# A minibinder for a Phnomibacter copper chaperone

Let's begin with a tyrosine, the only aromatic residue in our site on a copper chaperone from Phnomibacter. It shares this surface with a helix bearing two adjacent glutamates and a loop with accessible backbone. Nothing here has been assayed: every structure and effect on binding is a model's prediction.

Here is the target: MKVLYSFLVLLLMTTAAQAQQPKQQRAEIKVPQATCEPCKQIIEQMAPKYVDGLIKINVIFKRGVVQVTWYPDRTNLEEIKTAIANAGFDADDVTANPDTYKKLPACCKKPEATPSPK

And here is our 72-residue starting binder: DFRRILEESIRYKLEFLREFPRYVRENGLSEEEALRAKFRRVARGQGRIRELARELGLDPNRARRLFLAVFQ

Structure prediction before any mutation:
Amino acid sequence: MKVLYSFLVLLLMTTAAQAQQPKQQRAEIKVPQATCEPCKQIIEQMAPKYVDGLIKINVIFKRGVVQVTWYPDRTNLEEIKTAIANAGFDADDVTANPDTYKKLPACCKKPEATPSPK
Amino acid sequence: DFRRILEESIRYKLEFLREFPRYVRENGLSEEEALRAKFRRVARGQGRIRELARELGLDPNRARRLFLAVFQ
Repeated sequence: MKVLYSFLVLLLMTTAAQAQQPKQQRAEIKVPQATCEPCKQIIEQMAPKYVDGLIKINVIFKRGVVQVTWYPDRTNLEEIKTAIANAGFDADDVTANPDTYKKLPACCKKPEATPSPK
Repeated sequence: DFRRILEESIRYKLEFLREFPRYVRENGLSEEEALRAKFRRVARGQGRIRELARELGLDPNRARRLFLAVFQ
């Protein structure tokens, strides 16, 4: 009885886990402004507020990329890129919202934010 | 040309204003949940407007900025 029960519980857990895992999609988004730890914190805190279905977000600031995993029936890559852009960061081809951009720490701003030599 | 971007942005805003209060009420959303849902819908609108701009051969980033200006 105990052995059969344990085997059935293990089978149910493995089957249920596979059946209950919805399809996931993954991508890397180029975020050149994401070059320091404060940028990582801002993106990882703000982007989930603008989207549902974001499973994982990991900023690799040494490479200026953001790794994302999401449920495709709840969101898509365009919405995720837009969420990062709304936080003030260029995300692939989506340009940062200028209002949030100017509130970023200096290490999160584009090199063009330095004084012009003109 | 950006007139179609403007028209679609206004349509999206009007549909949002008509539908969203009902959505919040029917789902019993808290203030925090409603604000998050609003942010998501605004982000979705931005994405749709950027797609339309690409189809028309227009700058998607300018289109998004116009949408944001209209929506707020």

From the binder's second helix, F39 rests against that tyrosine, the target's Y50. Binder R36 hydrogen-bonds to the target's P48 backbone, while binder R40 and Q46 touch target D52 and T82, respectively. Binder R44 forms a salt bridge with target E79, and binder R50 and R54 pair with target E78 and D93. From the third helix, N61 and R64 hydrogen-bond to the target's loop around T95.

Every swap is made in the binder, starting from the current lead, the best design so far.

Design 1. What R36N/F39Y/R44A is predicted to do to binding is weaken it. Alanine cannot keep the salt bridge to target E79, and asparagine may fall short of target P48. With no reliable pose for this variant, those remain inferences.

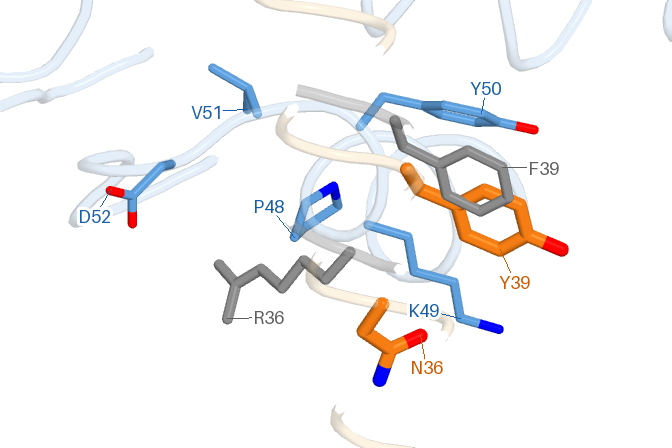
F39Y and R36N near target P48 and Y50, with old side chains gray, new ones orange and target residues blue. Each close-up shows one of several predicted models, with close polar atoms joined by dashes; the discussion ignores those that don't recur across predictions.

Design 2. With R36N/F39H/R40H, computed binding comes out far weaker than for the current lead. All three original residues meet the target between P48 and D52. The replacements offer less reach or less hydrophobic surface, a plausible cost, though their placement is uncertain.

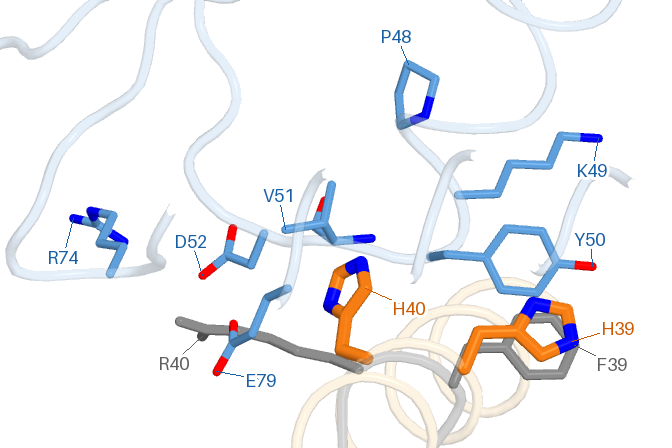
R40H and F39H beside target Y50 and D52.

Design 3. The F39M/R44E/R50K variant's affinity is estimated to be far lower than the current lead's. No dependable complex emerges, but we can suspect repulsion, since R44E puts a negative charge where arginine paired with target E79.

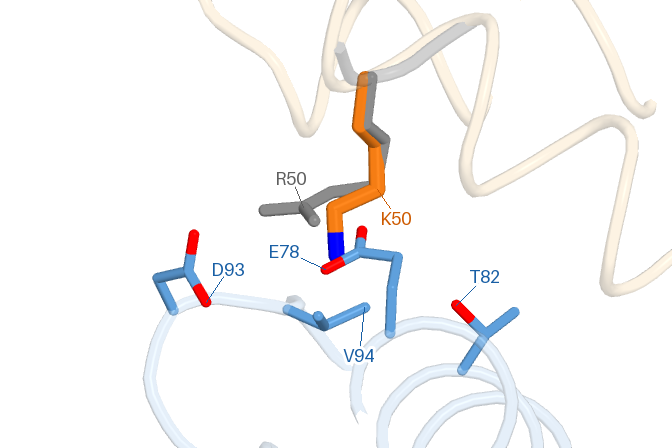
R50K near target E78 and D93, overlaid on the earlier pose.

Design 4. What F39L/R41Y/A43L/R62A does to modelled binding is strengthen it greatly. In the second helix, A43 only grazes the target, whereas leucine nestles against target Y50, E79, T82 and A83. Binder L39 keeps the tyrosine contact, and positions 41 and 62 make no lasting contact before or after. Filling the space at 43 seems the likeliest contribution, but it isn't tested alone. We carry all four swaps forward.

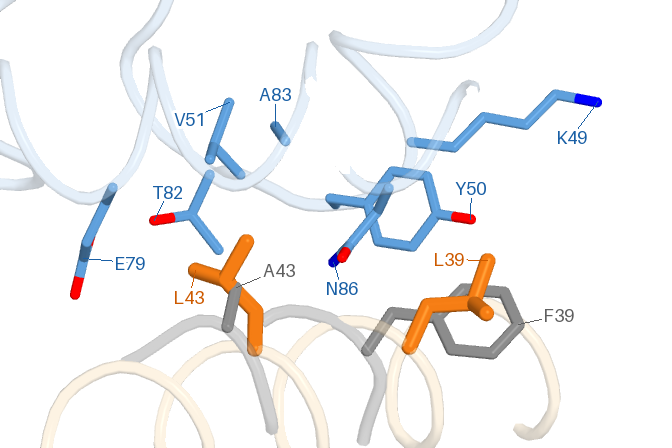
A43L and F39L among target Y50, E79, T82 and A83.

Design 5. With L39M/R44Q/R50G/R64Q, predicted binding comes out far weaker than for the current lead. Three positive charges go, including the one bridging target E78 and D93, and glycine may loosen the second helix. The new contacts are unresolved.

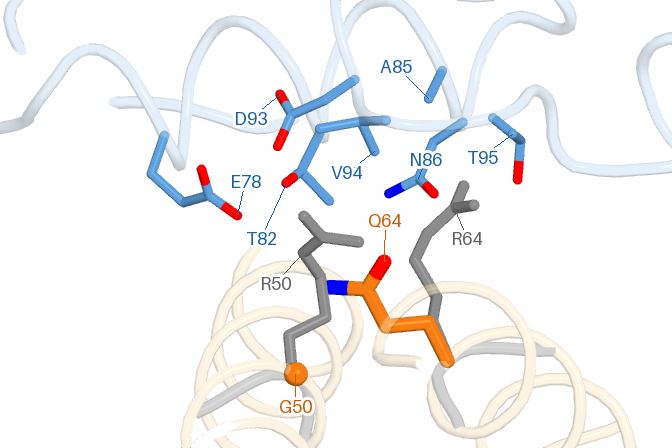
R64Q and R50G near target E78, N86 and D93, overlaid on the earlier pose.

Design 6. We estimate the L39I/R40V/R50T/R64S variant's affinity to be far below the current lead's. Short side chains replace arginines that reach target D52, E78 and N86. Three newcomers also branch close to the backbone, which helices tend to dislike. Either could matter; the model settles on no pose.

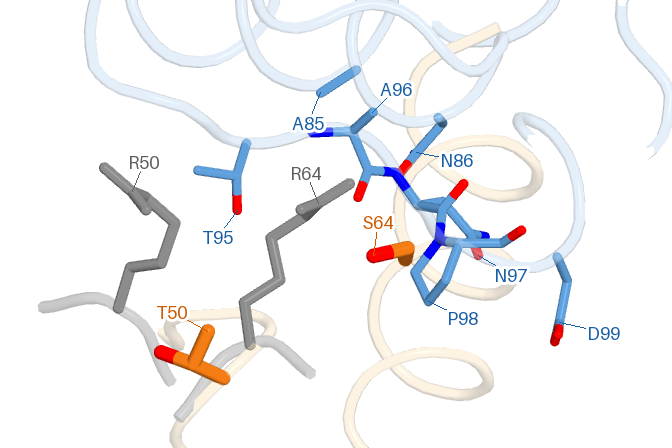
R64S and R50T with target N86 and T95, overlaid on the earlier pose.

Design 7. What L39A/L43A/N61R/R64F is expected to do is weaken binding severely. It trims both leucines touching target Y50 and replaces both hydrogen-bond partners of target T95. Disturbing two patches together may be too much, though we lack a trustworthy structure to check.

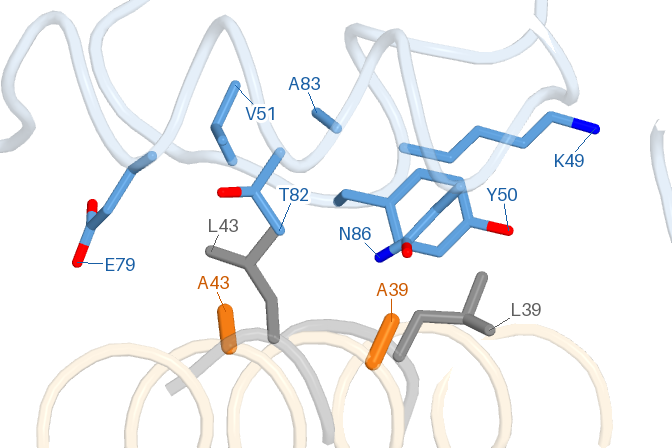
L43A and L39A near target Y50 and T82, overlaid on the earlier pose.

Design 8. With L39F/G47V/R65Y, predicted binding comes out far stronger than for the current lead. The restored phenylalanine touches target K49 as well as Y50. Valine lies against target E78 and E79, where glycine had no stable contact. In the third helix, R65 only brushed target T95; tyrosine hydrogen-bonds to it and to the target's A96 backbone, and leans on target P98. Binder Q72 also gains a hydrogen bond to target D99. The broader contact probably helps, though no swap can claim sole credit. All three go forward.

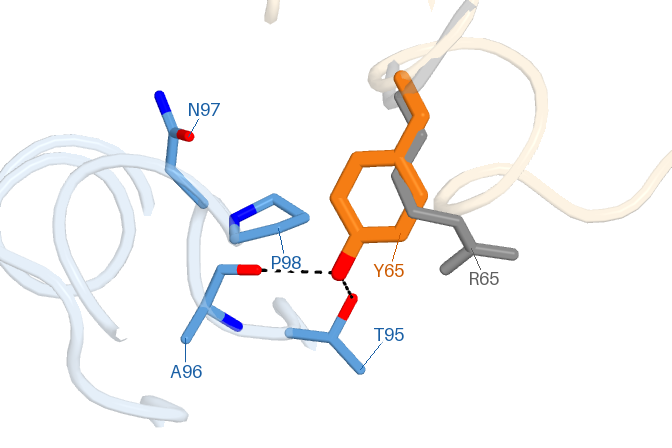
R65Y beside target T95, A96 and P98.

Design 9. The F39L/R44H/V47E/R64G variant's estimated affinity is far lower than the current lead's. Binder E47 hydrogen-bonds to target T82 but sits near the like-charged target E78. Histidine reduces the salt bridge with target E79 to a hydrogen bond, and glycine abandons target N86, V94 and T95. Poorer charge matching and lost contacts probably both contribute.

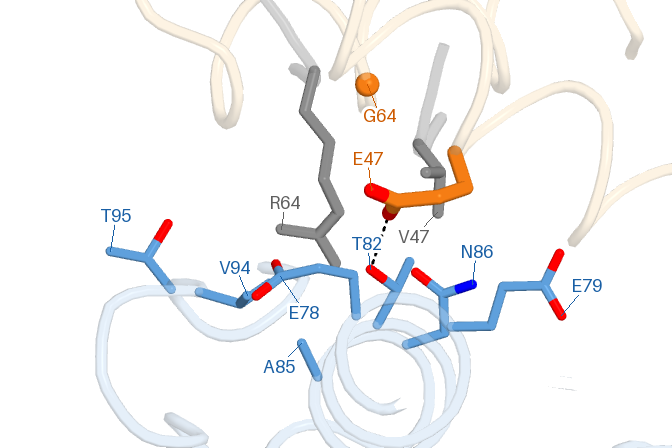
V47E and R64G with target E78, T82 and N86.

Design 10. What R36H/L43F/R44E/R64I does to computed binding is weaken it sharply. Glutamate again replaces the partner of target E79, isoleucine's side chain cannot hydrogen-bond to target N86, and phenylalanine may crowd leucine's niche. Without a reliable pose, these are only suspects.

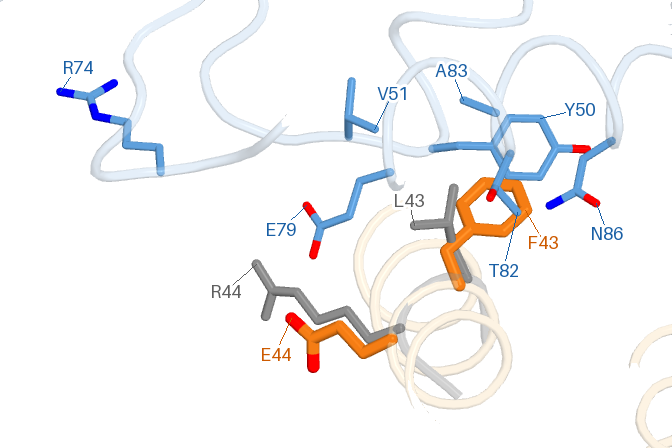
L43F and R44E near target Y50 and E79, overlaid on the earlier pose.

Design 11. With L43A/E51A/R64Q, modelled binding comes out weaker than for the current lead. Binder A43 scarcely reaches the target, and position 51 stays out of contact. Binder Q64 keeps the bond to the target's T95 backbone but lets go of its N86 and V94, while binder Y65 loses its hydrogen bonds. A new bond from binder Q46 to target N86 apparently doesn't compensate.

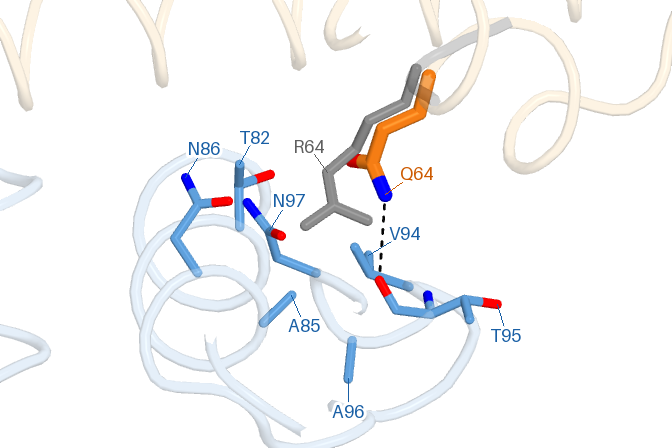
R64Q beside target N86, V94 and T95.

Design 12. The R40I/V47P/R50H/R64A variant's affinity is estimated to be far below the current lead's. Proline may kink the second helix where it meets target E78 and E79, and three interface arginines disappear. The model cannot place this binder with confidence.

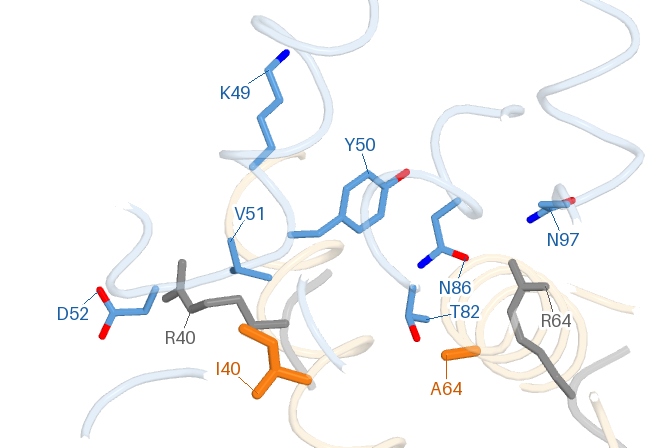
R64A and R40I with target Y50, D52 and N86, overlaid on the earlier pose.

Design 13. What F39R/L43A/R64Q/Y65R does to predicted binding is leave it about as is. Positions 43 and 64 shed contacts as in design 11, binder R65 disengages, and binder R39 touches target Y50 and K49 despite the lysine's like charge. Meanwhile, binder R40 gains a salt bridge to target D52, and binder R36 and Q46 gain hydrogen bonds to target P48 and N86. These may compensate, but the contacts don't fully explain the tie. We keep the current lead.

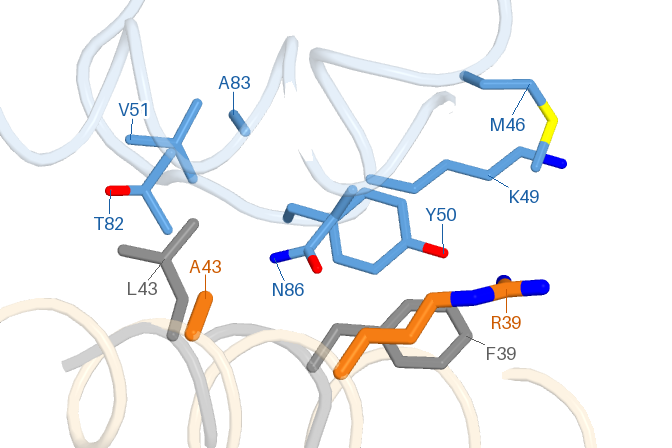
L43A and F39R near target K49, Y50 and T82.

Design 14. With V47T/N61D/R64Y, computed binding comes out far weaker than for the current lead. Binder N61 hydrogen-bonds to the target's backbone at D93 and T95. Aspartate lacks asparagine's donor group and brings negative charge toward an acidic loop. That is one possible cause, with the pose uncertain.

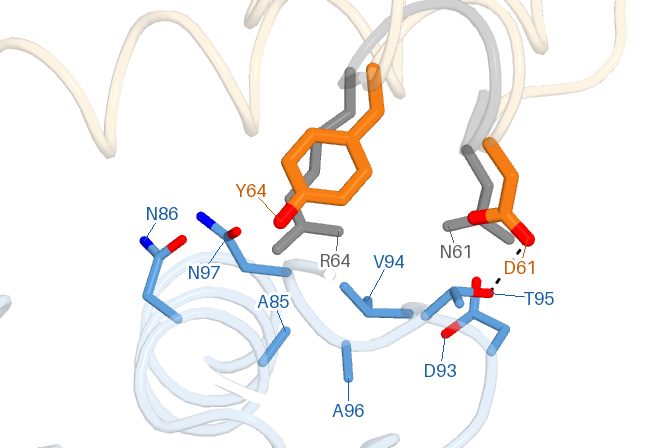
R64Y and N61D by target N86, D93 and T95.

Design 15. The R36V/F39S/R44H/Q46T variant's estimated affinity falls far below the current lead's. All four new residues touch the target, but serine offers target Y50 little surface, and histidine trades the salt bridge to target E79 for a hydrogen bond. Binder L43 also loses that tyrosine, and binder Q72 loses target D99. Mere touching seems insufficient.

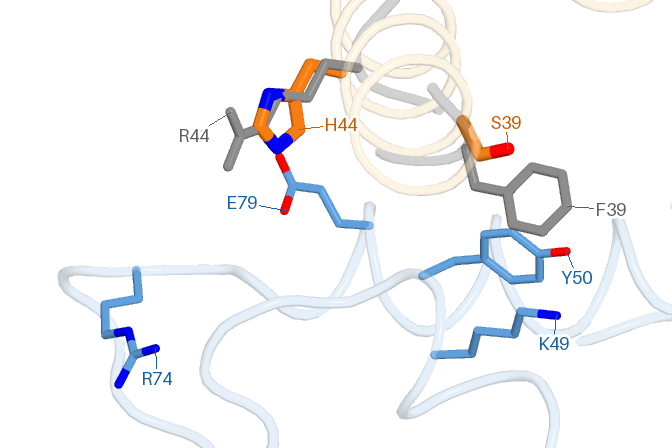
F39S and R44H beside target Y50 and E79.

Design 16. What L43Q/R50A/Q72R is predicted to do is weaken binding. Glutamine finds a hydrogen bond to the target's Y50 backbone but packs less widely than leucine. Alanine forfeits the salt bridges to target E78 and D93, and the terminal arginine misses target D99. Binder R64 loses its hydrogen bonds too, so the cost is probably shared.

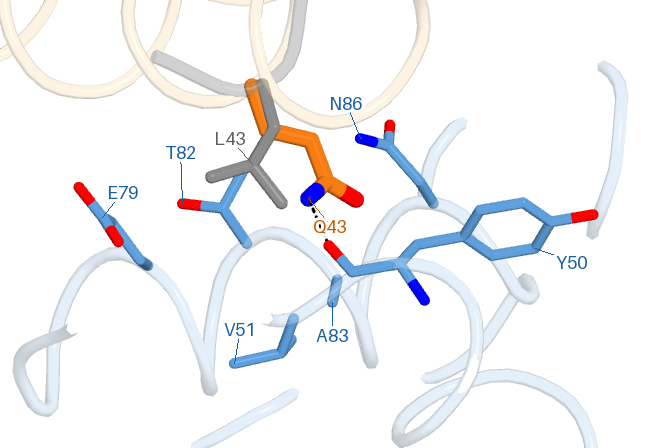
L43Q among target Y50, T82 and A83.

Design 17. With R40W/R44Y/R54K, modelled binding comes out far weaker than for the current lead. Bulky, neutral rings replace the arginines beside target D52 and E79, while lysine preserves the charge that faced target E78. Shape or charge could be responsible; no convincing pose tells us.

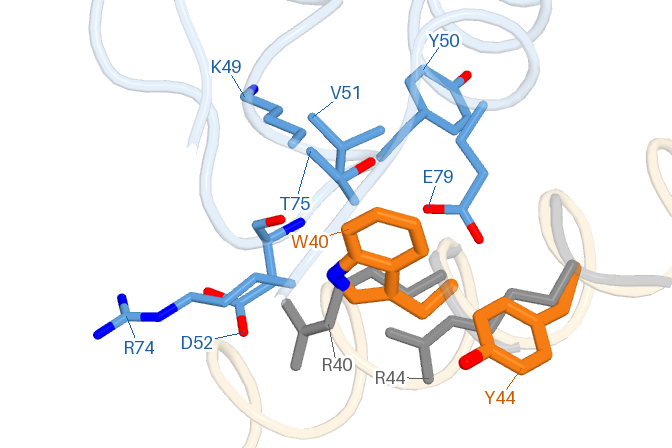
R40W and R44Y near target D52 and E79, overlaid on the earlier pose.

Design 18. We estimate the R44D/R50K/R54H/Y65W variant's affinity to be far lower than the current lead's. Every salt-bridging arginine changes, aspartate may repel target E79, and tryptophan lacks tyrosine's hydroxyl for bonding near target T95. The new arrangement remains unclear.

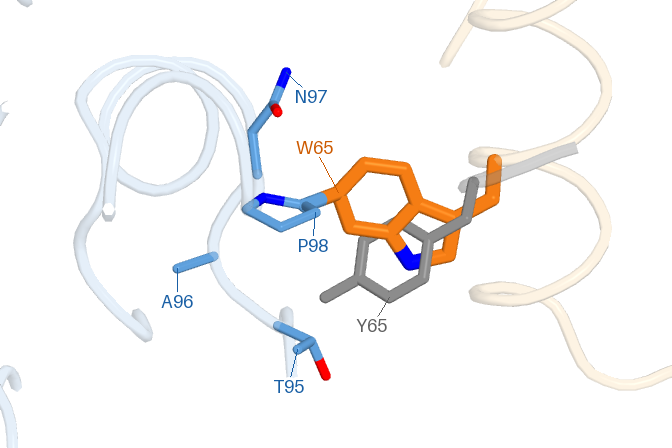
Y65W beside target T95, A96 and P98.

Design 19. What R40W/L43M/R64K does to predicted binding is weaken it greatly. Methionine stays hydrophobic and lysine stays positive, yet neither copies its predecessor's shape, and tryptophan adds bulk near target Y50 and D52. With no credible pose, the contacts cannot settle the cause.

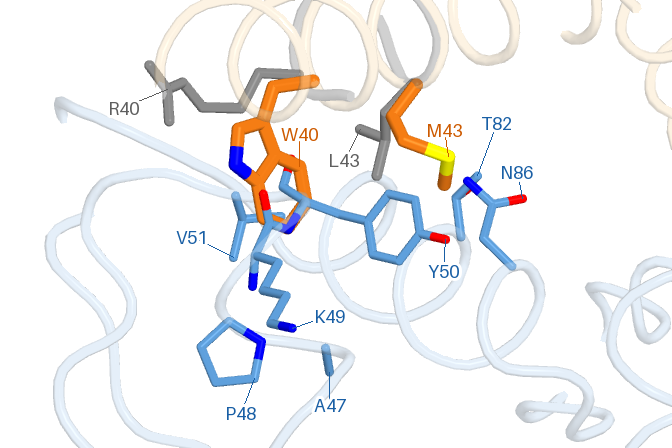
R40W and L43M near target Y50 and T82, overlaid on the earlier pose.

Our best is therefore design 8, predicted to bind far more strongly than the start. It carries R41Y/A43L/G47V/R62A/R65Y, with position 39 back at phenylalanine.

Here is its sequence: DFRRILEESIRYKLEFLREFPRYVRENGLSEEEALRAKFRYVLRGQVRIRELARELGLDPNAARYLFLAVFQ

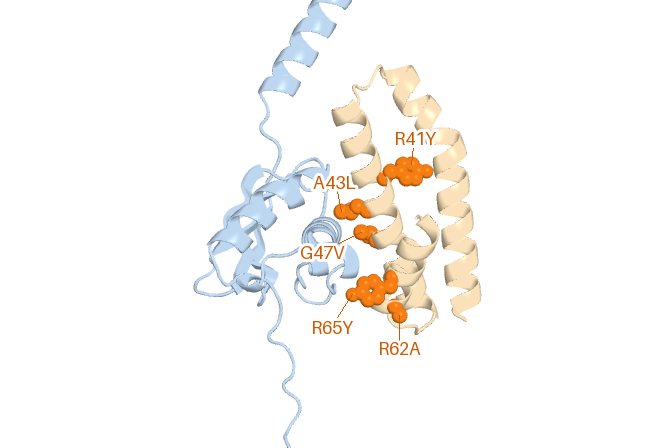
The final complex, with the target pale blue, the binder pale orange and side chains that differ from the start as orange spheres.

So what does this target want? The swaps always come in groups, so advice on single positions is inference. On the binder's second helix, the predictions favor hydrophobic packing: phenylalanine or leucine at 39 against target Y50, leucine at 43 between that tyrosine and the target's helix, and valine at 47. Around these they favor arginines, at 40 beside target D52, and at 44, 50 and 54 facing the target's acidic E78, E79 and D93.

On the third helix, they favor hydrogen bonders along the target's loop: asparagine at 61, arginine at 64 and tyrosine at 65. Design 13 reminds us that 39, 43, 64 and 65 can change together at little predicted cost.

The predictions disfavor designs that put acids at binder positions 44, 47 or 61, place proline in the second helix, or replace the salt-bridging arginines. What they favor overall is a snug hydrophobic center, long positive side chains facing the acids, and hydrogen bonds along the loop.